Stepwise mutations in a minibinder for a CpXC domain-containing protein from Euryarchaeota

The target is a CpXC domain-containing protein from Euryarchaeota, and the sequence used here may be one domain of it: MKIKKSIDELKKIKFNVKCPNCGQKIKFKEEIDLEAAFDVPNSVLEKFDSTLFQCECGNEFFGAETEESELIDDLIEVFNELKEEGRVSYENRIFSLDIGVFDGLKYLKRLKDIGDKYDRGDIFE

The starting binder is a minibinder of 89 residues: ELVTIRPRLRDEGGRPRVSVEVESDDEEIARVGMITALAKLIVEYLLATGASAGPYSFTRRDLLRLRRDVRRFRRALRRLVRRRARARQ

The two are predicted to dock like this:
């Protein structure tokens, strides 16, 4: 797989992060050498996590201290509901799901609510 | 490779169905990967067809936002998993 075009596109990646104290959006812009990236540049992620953001409200925080852990827990809870309803099976190290689109709408609603709860920034815009 | 995701959207007798298979050694990755793949397929189906049914309705704006949120959810997971792996060294 060639990644030269990904490198040029990724040089202009910017993120919006919300300050955990006041909610103000802070832009993160990074130019990096992405020779090793596949679908998400590891070097961009490491730089984001270790970046100290300074908000106009006086708060300082690292990218790693954002609400990502709570987001993941909320997403896992949606999976657990699917599993409790018998929609997920596990066999031969493969998780399998088969559901009608319209039966899935309630889970889509749950994911919309999660997205609204954590709408504090967009990592890739 | 840590995860393989095989999503399929199909029509069975006029009823659209989603199938997702996830193979991964990491249960959290598999769980979130499955949920985000399910959401992506349903969102793409609704955007393409304009269909709505039942007690849940989604505007086109809701669907476009969900499409972007699915990418955000997967990004957050990759970062957290990578951070957890480094913390265990």
């Amino acid at each position: 797989m060639k990644i030269k075009k990904s490198i040029d596109e990724l040089k202009k990646i910017k993120f919006n992060v919300k300050c955990p104290n006041c909610g103000q959006k802070i832009k993160f812009k990074e130019e990096i050498d992405l020779e090793a990236a596949f679908d998400v540049p590891n070097s961009v992620l490491e730089k984001f996590d270790s970046t100290l953001f300074q908000c106009e409200c006086g708060n300082e925080f690292f990218g790693a201290e954002t609400e990502e852990s709570e987001l993941i827990d909320d997403l896992i809870e949606v999976f657990n509901e699917l599993k409790e309803e018998g929609r997920v099976s596990y066999e031969n190290r493969i998780f399998s799901l088969d559901i009608g689109v319209f039966d899935g709408l309630k889970y889509l609603k749950r994911l919309k609510d999660i997205g609204d709860k954590y709408d504090r920034g967009d990592i890739f815009e | 490779e840590l995860v393989t995701i095989r999503p399929r959207l199909r029509d069975e007798g006029g009823r659209p169905r989603v199938s997702v298979e996830v193979e991964s050694d990491d249960e959290e990755i598999a769980r979130v990967g499955m949920i985000t793949a399910l959401a992506k397929l349903i969102v793409e189906y609704l955007l393409a067809t304009g269909a709505s049914a039942g007690p849940y309705s989604f505007t086109r704006r809701d669907l476009l936002r969900l499409r972007r949120d699915v990418r955000r959810f997967r990004r957050a997971l990759r970062r957290l998993v990578r951070r957890r792996a480094r913390a265990r060294q």

The structures described below, and every gain, loss or absence of change, are computed estimates rather than measurements.

The first step is A76V, in the binder's second helix. According to the prediction, A76V makes the binder better at holding the target. In the starting design, the binder's Ala76 only grazes Glu68, Leu71 and Ile72, which lie in helices of the target. Val76 rests firmly against all three and also reaches the target's Phe124. The binder's Phe73 gains Phe124 as well, although the pose shifts and a few contacts elsewhere are lost. A likely reason is that the larger oily side chain covers more of this largely nonpolar patch. A76V is carried forward into the parent sequence.

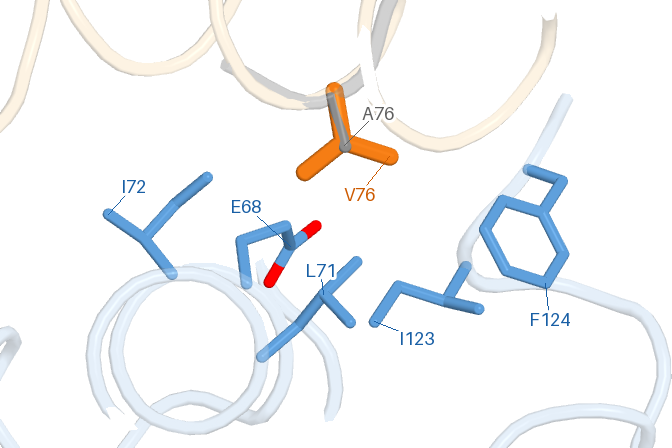
Close-up of A76V, with the old side chain in gray, the new one in orange and the target's Glu68, Leu71, Ile72, Ile123 and Phe124 in blue; the old binder is laid onto the new pose. Dashes in these pictures mark polar contacts in a single prediction; only those that persist from model to model count as bonds in the text.

The next step is L38F, in the binder's first helix. Quick pass on L38F: the prediction seems binding-neutral. In the parent sequence, the binder's Leu38 touches the target's Leu97. Phe38 keeps that contact and adds Ile99, Gly104 and Tyr107 of the target. Against this, the pose shifts, the binder's Asp69 comes near the target's Asp116, which has the same charge, and Leu80 loses its contact with the target's Glu68. The extra aromatic contact may simply be offset by these changes. The parent sequence keeps Leu38.

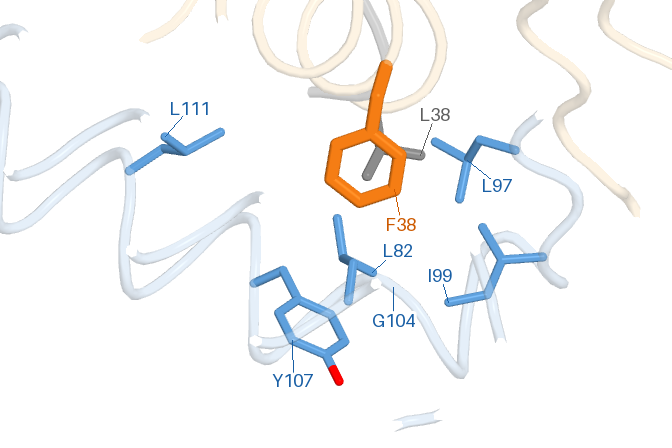
Close-up of L38F, with the target's Leu82, Leu97, Ile99, Gly104, Tyr107 and Leu111 drawn.

E28L, also in the first helix, replaces an acidic side chain with an oily one. E28L — predicted call: no difference. The binder's Glu28 lies against the target's Ile76. Leu28 keeps that neighbor and adds the target's Asn42 and Leu45, while the binder's Leu80 again loses Glu68. Leucine suits Ile76 and Leu45 by polarity, but the added contact does not translate into a predicted gain, which suggests that this site tolerates either side chain. The parent sequence keeps Glu28.

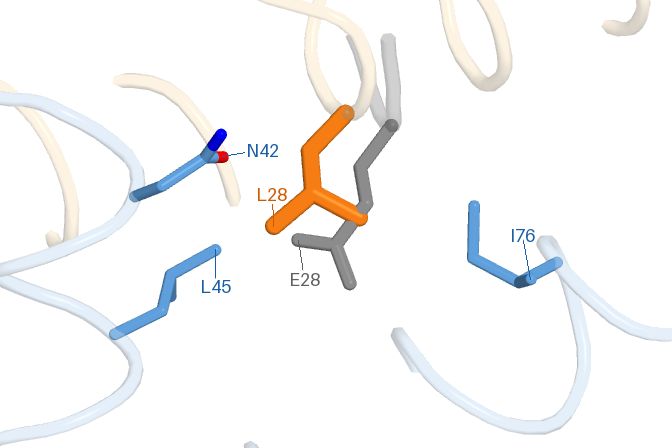
Close-up of E28L, with the target's Asn42, Leu45 and Ile76 drawn.

L41A shortens a side chain in the first helix. The prediction is that L41A makes the binder better at holding the target. Neither the binder's Leu41 nor Ala41 has a steady contact with the target, and no contact elsewhere changes. The contacts therefore do not explain this gain, and any effect within the binder itself remains a guess. L41A joins A76V in the parent sequence.

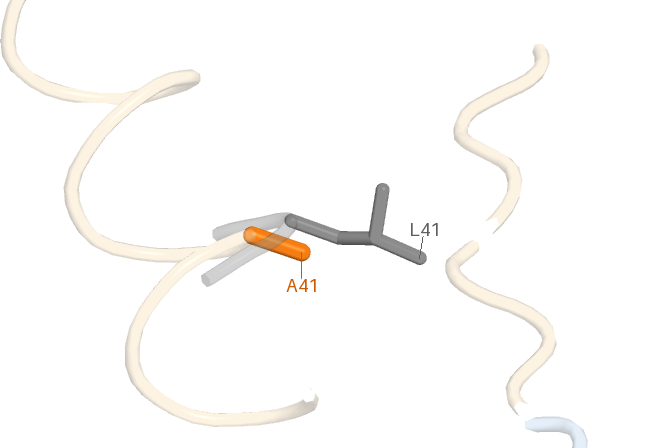
Close-up of L41A, where no target residue is close enough to be drawn.

F73W exchanges one aromatic residue for a larger one in the second helix. Quick pass on F73W: it seems to hurt predicted binding. The binder's Phe73 sits among the target's Leu71, Leu75, Leu111, Ile114, Gly115 and Phe124. Trp73 keeps the three leucines but loses the other three residues. Nearby, the binder's Val32 loses Leu75, Leu66 loses Leu111 and Arg72 loses Phe124. The bulkier ring may fit this crowded site less well in the present sequence. The parent sequence retains Phe73.

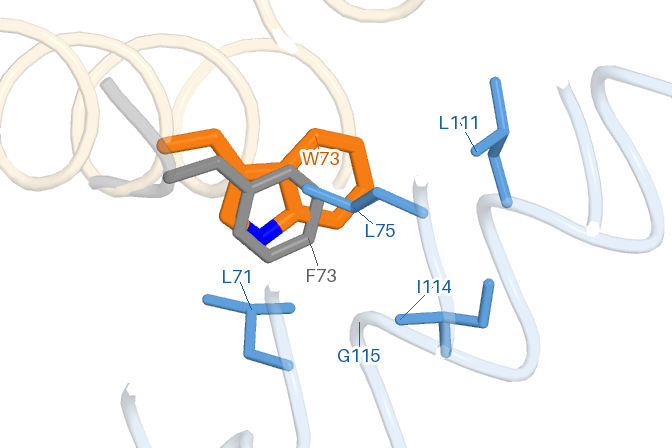
Close-up of F73W, with the target's Leu71, Leu75, Leu111, Ile114 and Gly115 drawn and the old binder laid onto the new pose.

L66K places a positive charge in the second helix. L66K — predicted call: far worse. The binder's Leu66 contacts the target's Leu108, Leu111 and Lys112. Lys66 retains only Lys112, a residue of the same charge. The pose shifts, the binder's Phe58 and Asp62 both lose Lys112, and the salt bridge from Arg65 to the target's Asp116 disappears. A charged side chain is probably a poor replacement for an oily one beside two leucines and a lysine. The parent sequence is unchanged.

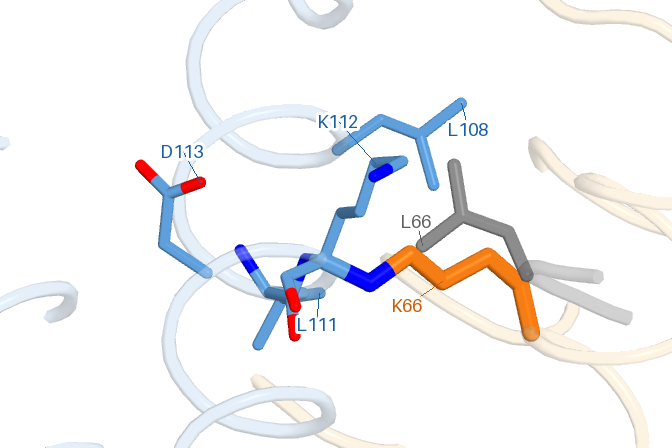
Close-up of L66K, with the target's Leu108, Leu111, Lys112 and Asp113 drawn.

E21L makes an acidic position in the binder's second strand oily. According to the prediction, E21L makes the binder worse at holding the target. Glu21 rests against Ile94, in a strand of the target. Leu21 leaves Ile94 and settles against the target's Ser96 instead, while the binder's Val76 loses Glu68. The leucine thus exchanges a nonpolar neighbor for a polar one, which may account for part of the decline. Glu21 stays in the parent sequence.

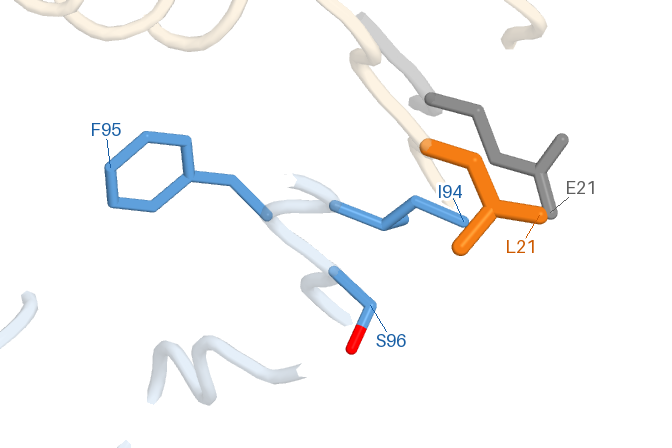
Close-up of E21L, with the target's Ile94, Phe95 and Ser96 drawn.

M34A trims a long side chain in the middle of the first helix. Quick pass on M34A: it seems to hurt predicted binding, and by a large margin. The binder's Met34 touches five target residues: Phe79, Val88, Phe95, Ser96 and Leu97. Ala34 reaches only Phe95. The pose shifts, Ser19 loses its hydrogen bond to the target's Asp98, and the binder's Arg10 and Arg17 come near the target's Arg87, which is also positive. The most direct inference is that alanine is too small to fill the space that methionine occupies. The parent sequence keeps Met34.

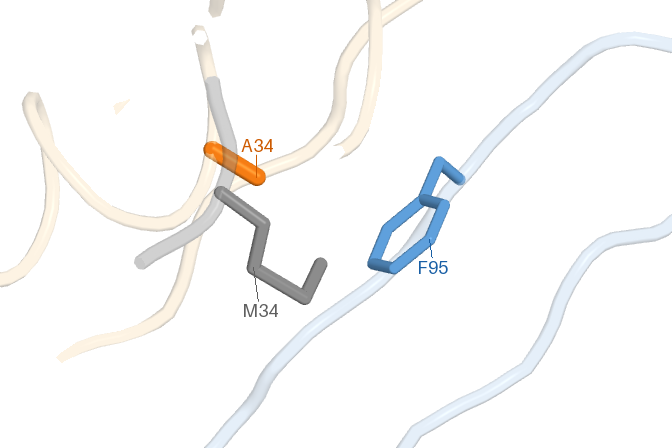
Close-up of M34A, with the target's Phe95 drawn and the old binder laid onto the new pose.

E21I returns to the second strand with a branched oily side chain. E21I — predicted call: worse. Where the parent's Glu21 holds a steady contact with the target's Ile94, Ile21 only brushes Ile94, Phe95 and Ser96. The binder's Leu80 also loses Glu68. As with E21L, the steady contact with Ile94 is gone, so an oily side chain does not appear to gain a firm hold here. Glu21 remains.

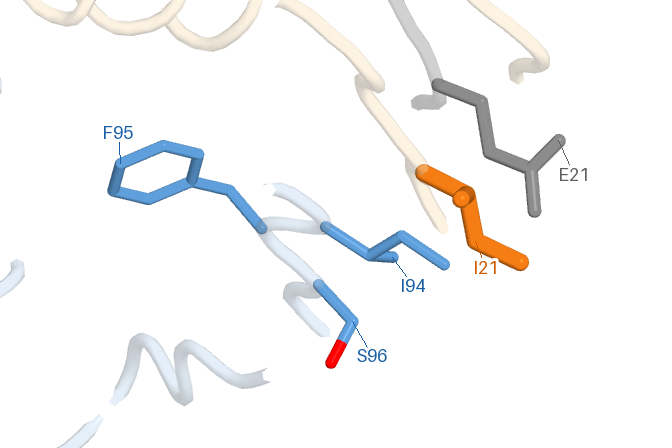
Close-up of E21I, with the target's Ile94, Phe95 and Ser96 drawn.

L80Q puts a polar side chain near the end of the second helix. The prediction is that L80Q makes the binder worse at holding the target. The binder's Leu80 packs against the target's Phe48 and Glu68, whereas Gln80 makes only fleeting contact with the target's Leu45 and Ile72. Arg79, next to it in the binder, loses its salt bridge with Glu68, and Phe58 loses Lys112. Glutamine's polarity is probably a poor match for the nonpolar residues around it. The parent sequence keeps Leu80.

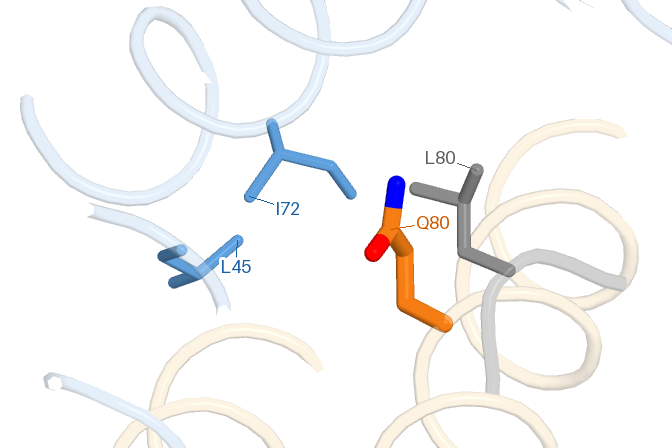
Close-up of L80Q, with the target's Leu45 and Ile72 drawn and the old binder laid onto the new pose.

The next step combines two mutations, E27L in the first helix and R74Q in the second. Quick pass on E27L with R74Q: the pair seems binding-neutral by prediction. The binder's residue 27 contacts the target's Phe95 as either glutamate or leucine, and residue 74 has no steady target contact as either arginine or glutamine. The unchanged contacts agree with the flat result, although the pair cannot show whether two small effects cancel. Neither mutation is kept.

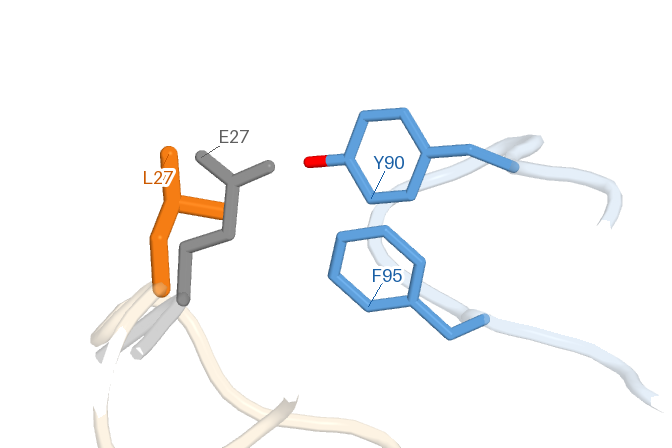
Close-up of E27L, with the target's Tyr90 and Phe95 drawn and the old binder laid onto the new pose.

R79L removes a positive charge from the second helix. R79L — predicted call: worse. The binder's Arg79 forms a salt bridge with the target's Glu68, and its side chain hydrogen-bonds to the backbone of the target's Ile123. Leu79 can do neither and lies against the target's Phe15 instead. The pose shifts, and Val76 loses Glu68. Losing an opposite-charge partner for Glu68 is a plausible cause. The parent sequence keeps Arg79.

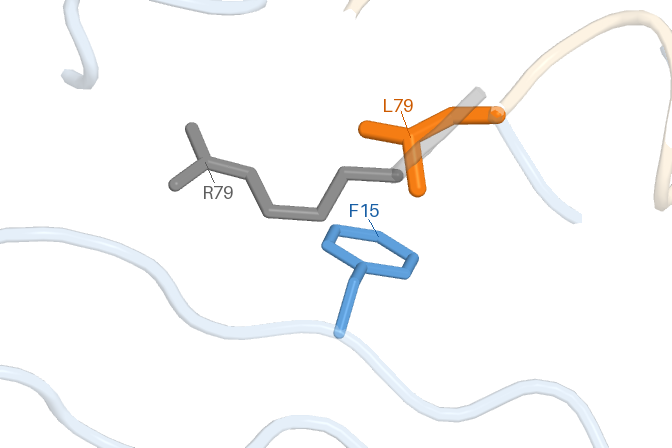
Close-up of R79L, with the target's Phe15 drawn and the old binder laid onto the new pose.

Another paired step joins R31M, in the first helix, to F73W, in the second. According to the prediction, R31M and F73W together make the binder better at holding the target. The binder's Arg31 touches the target's Ile76 and Phe79 but lies near Lys83, which has the same charge. Met31 keeps both contacts without that charge. Trp73 again keeps Leu71, Leu75 and Leu111 and gives up Ile114, Gly115 and Phe124. On this same parent, F73W alone is predicted to be worse, so the gain depends on R31M being present; relief of the charge clash is a reasonable inference. R31M alone is untested. Both mutations enter the parent sequence.

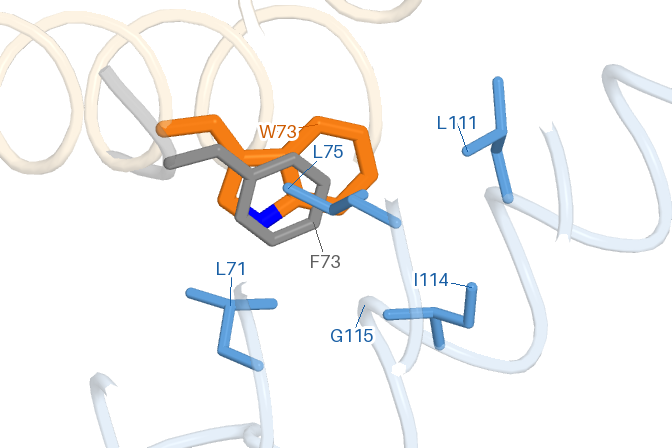
Close-up of F73W from the paired step, with the target's Leu71, Leu75, Leu111, Ile114 and Gly115 drawn and the old binder laid onto the new pose.

V32G removes a side chain from the first helix. Quick pass on V32G: it seems to hurt predicted binding, and severely. The binder's Val32 rests on the target's Ile76, and Gly32 has no steady target contact. The pose shifts; Glu23 loses Ile94, Glu28 loses Ile76 and Met34 loses Val88. A new salt bridge between the binder's Glu12 and the target's Arg87 does not make up for this. Glycine has no side chain with which to cover Ile76, which probably contributes. Val32 is retained.

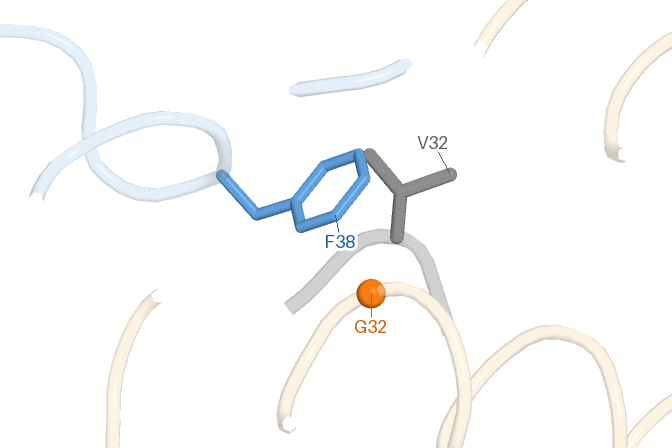
Close-up of V32G, with the target's Phe38 drawn and the old binder laid onto the new pose.

F58D places an acidic residue in the loop before the second helix. F58D — predicted call: far worse. The binder's Phe58 spans the target's Leu105, Leu108, Lys109 and Lys112. Asp58 gains a salt bridge with Lys109 but loses the other contacts. The pose shifts, and both Glu28 and Met31 lose the target's Ile76. One favorable charge pair seems unable to replace the broad contact of an aromatic ring. The parent sequence keeps Phe58.

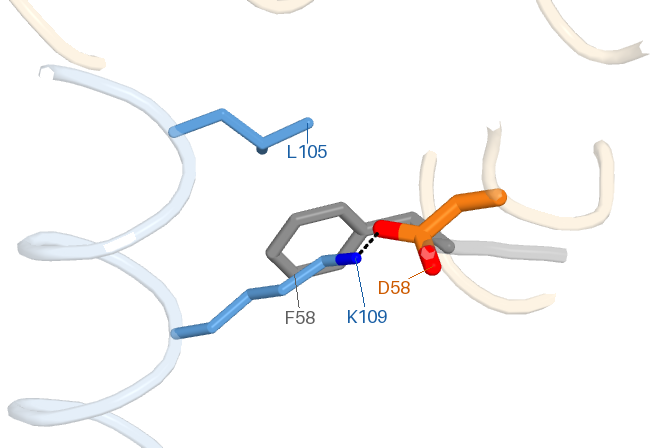
Close-up of F58D, with the target's Leu105 and Lys109 drawn and the old binder laid onto the new pose.

The following step pairs A30G, in the first helix, with L66M, in the second. The prediction is that A30G and L66M together make the binder worse at holding the target. The binder's Ala30 packs against the target's Phe95, which Gly30 only grazes. Met66 keeps the contacts of Leu66 with the target's Leu108 and Lys112. The pose shifts, Met34 loses Val88, and Arg72 loses its hydrogen bond to the backbone of Tyr118. The weaker contact at residue 30 may matter, but the pair does not separate the two mutations. Neither is adopted.

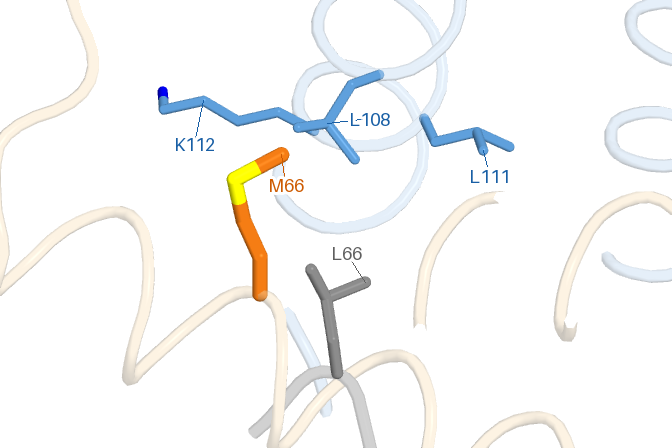
Close-up of L66M, with the target's Leu108, Leu111 and Lys112 drawn.

The best design overall is therefore the parent sequence carrying R31M, L41A, F73W and A76V, which is predicted to be far better than the starting binder: ELVTIRPRLRDEGGRPRVSVEVESDDEEIAMVGMITALAKAIVEYLLATGASAGPYSFTRRDLLRLRRDVRRWRRVLRRLVRRRARARQ

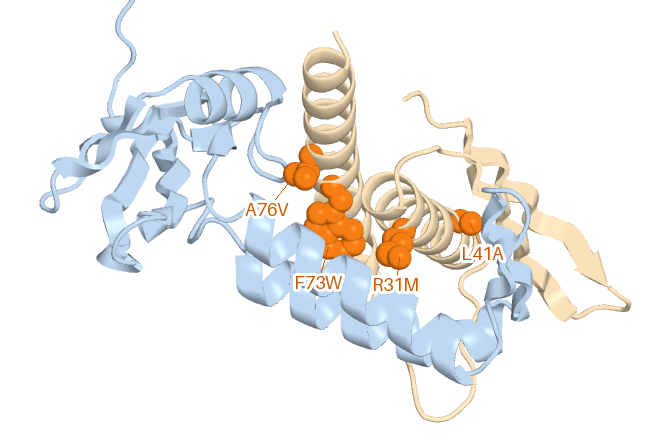
The whole final complex, with the target in pale blue, the binder in pale orange and the side chains that differ from the start shown as orange spheres.

Taken together, the predictions favor a binder that covers the target's nonpolar helical surface with well-sized oily side chains and meets its charges with opposite ones. In the first helix, Met34 and Val32 carry much of the interface: cutting either back is predicted to be very costly. Residue 31 appears to suit an uncharged, flexible side chain near Lys83, although that rests on a paired step. In the second helix, residues 66 and 80 favor oily side chains over the polar ones tried, and valine is preferred to alanine at residue 76. Residue 73 works with an aromatic ring, but whether tryptophan helps depends on the rest of the sequence. In the loop, Phe58 should stay broad and aromatic.

Charge matters at defined places. Arg79 is favored opposite the target's Glu68, and the final model also pairs the binder's Arg10 and Arg17 with Asp98, and Asp25 with Arg93, though those three positions are untested. The second strand lines up with the target through backbone hydrogen bonds to Phe95, Leu97, Ile99 and Val101. Within it, Glu21 is better left alone, since both oily replacements are predicted to be worse. The main things to avoid are a lysine facing Lys112, a small residue where a large one fills space, and the assumption that more contacts always mean tighter binding: L38F and E28L both add contacts without a predicted gain.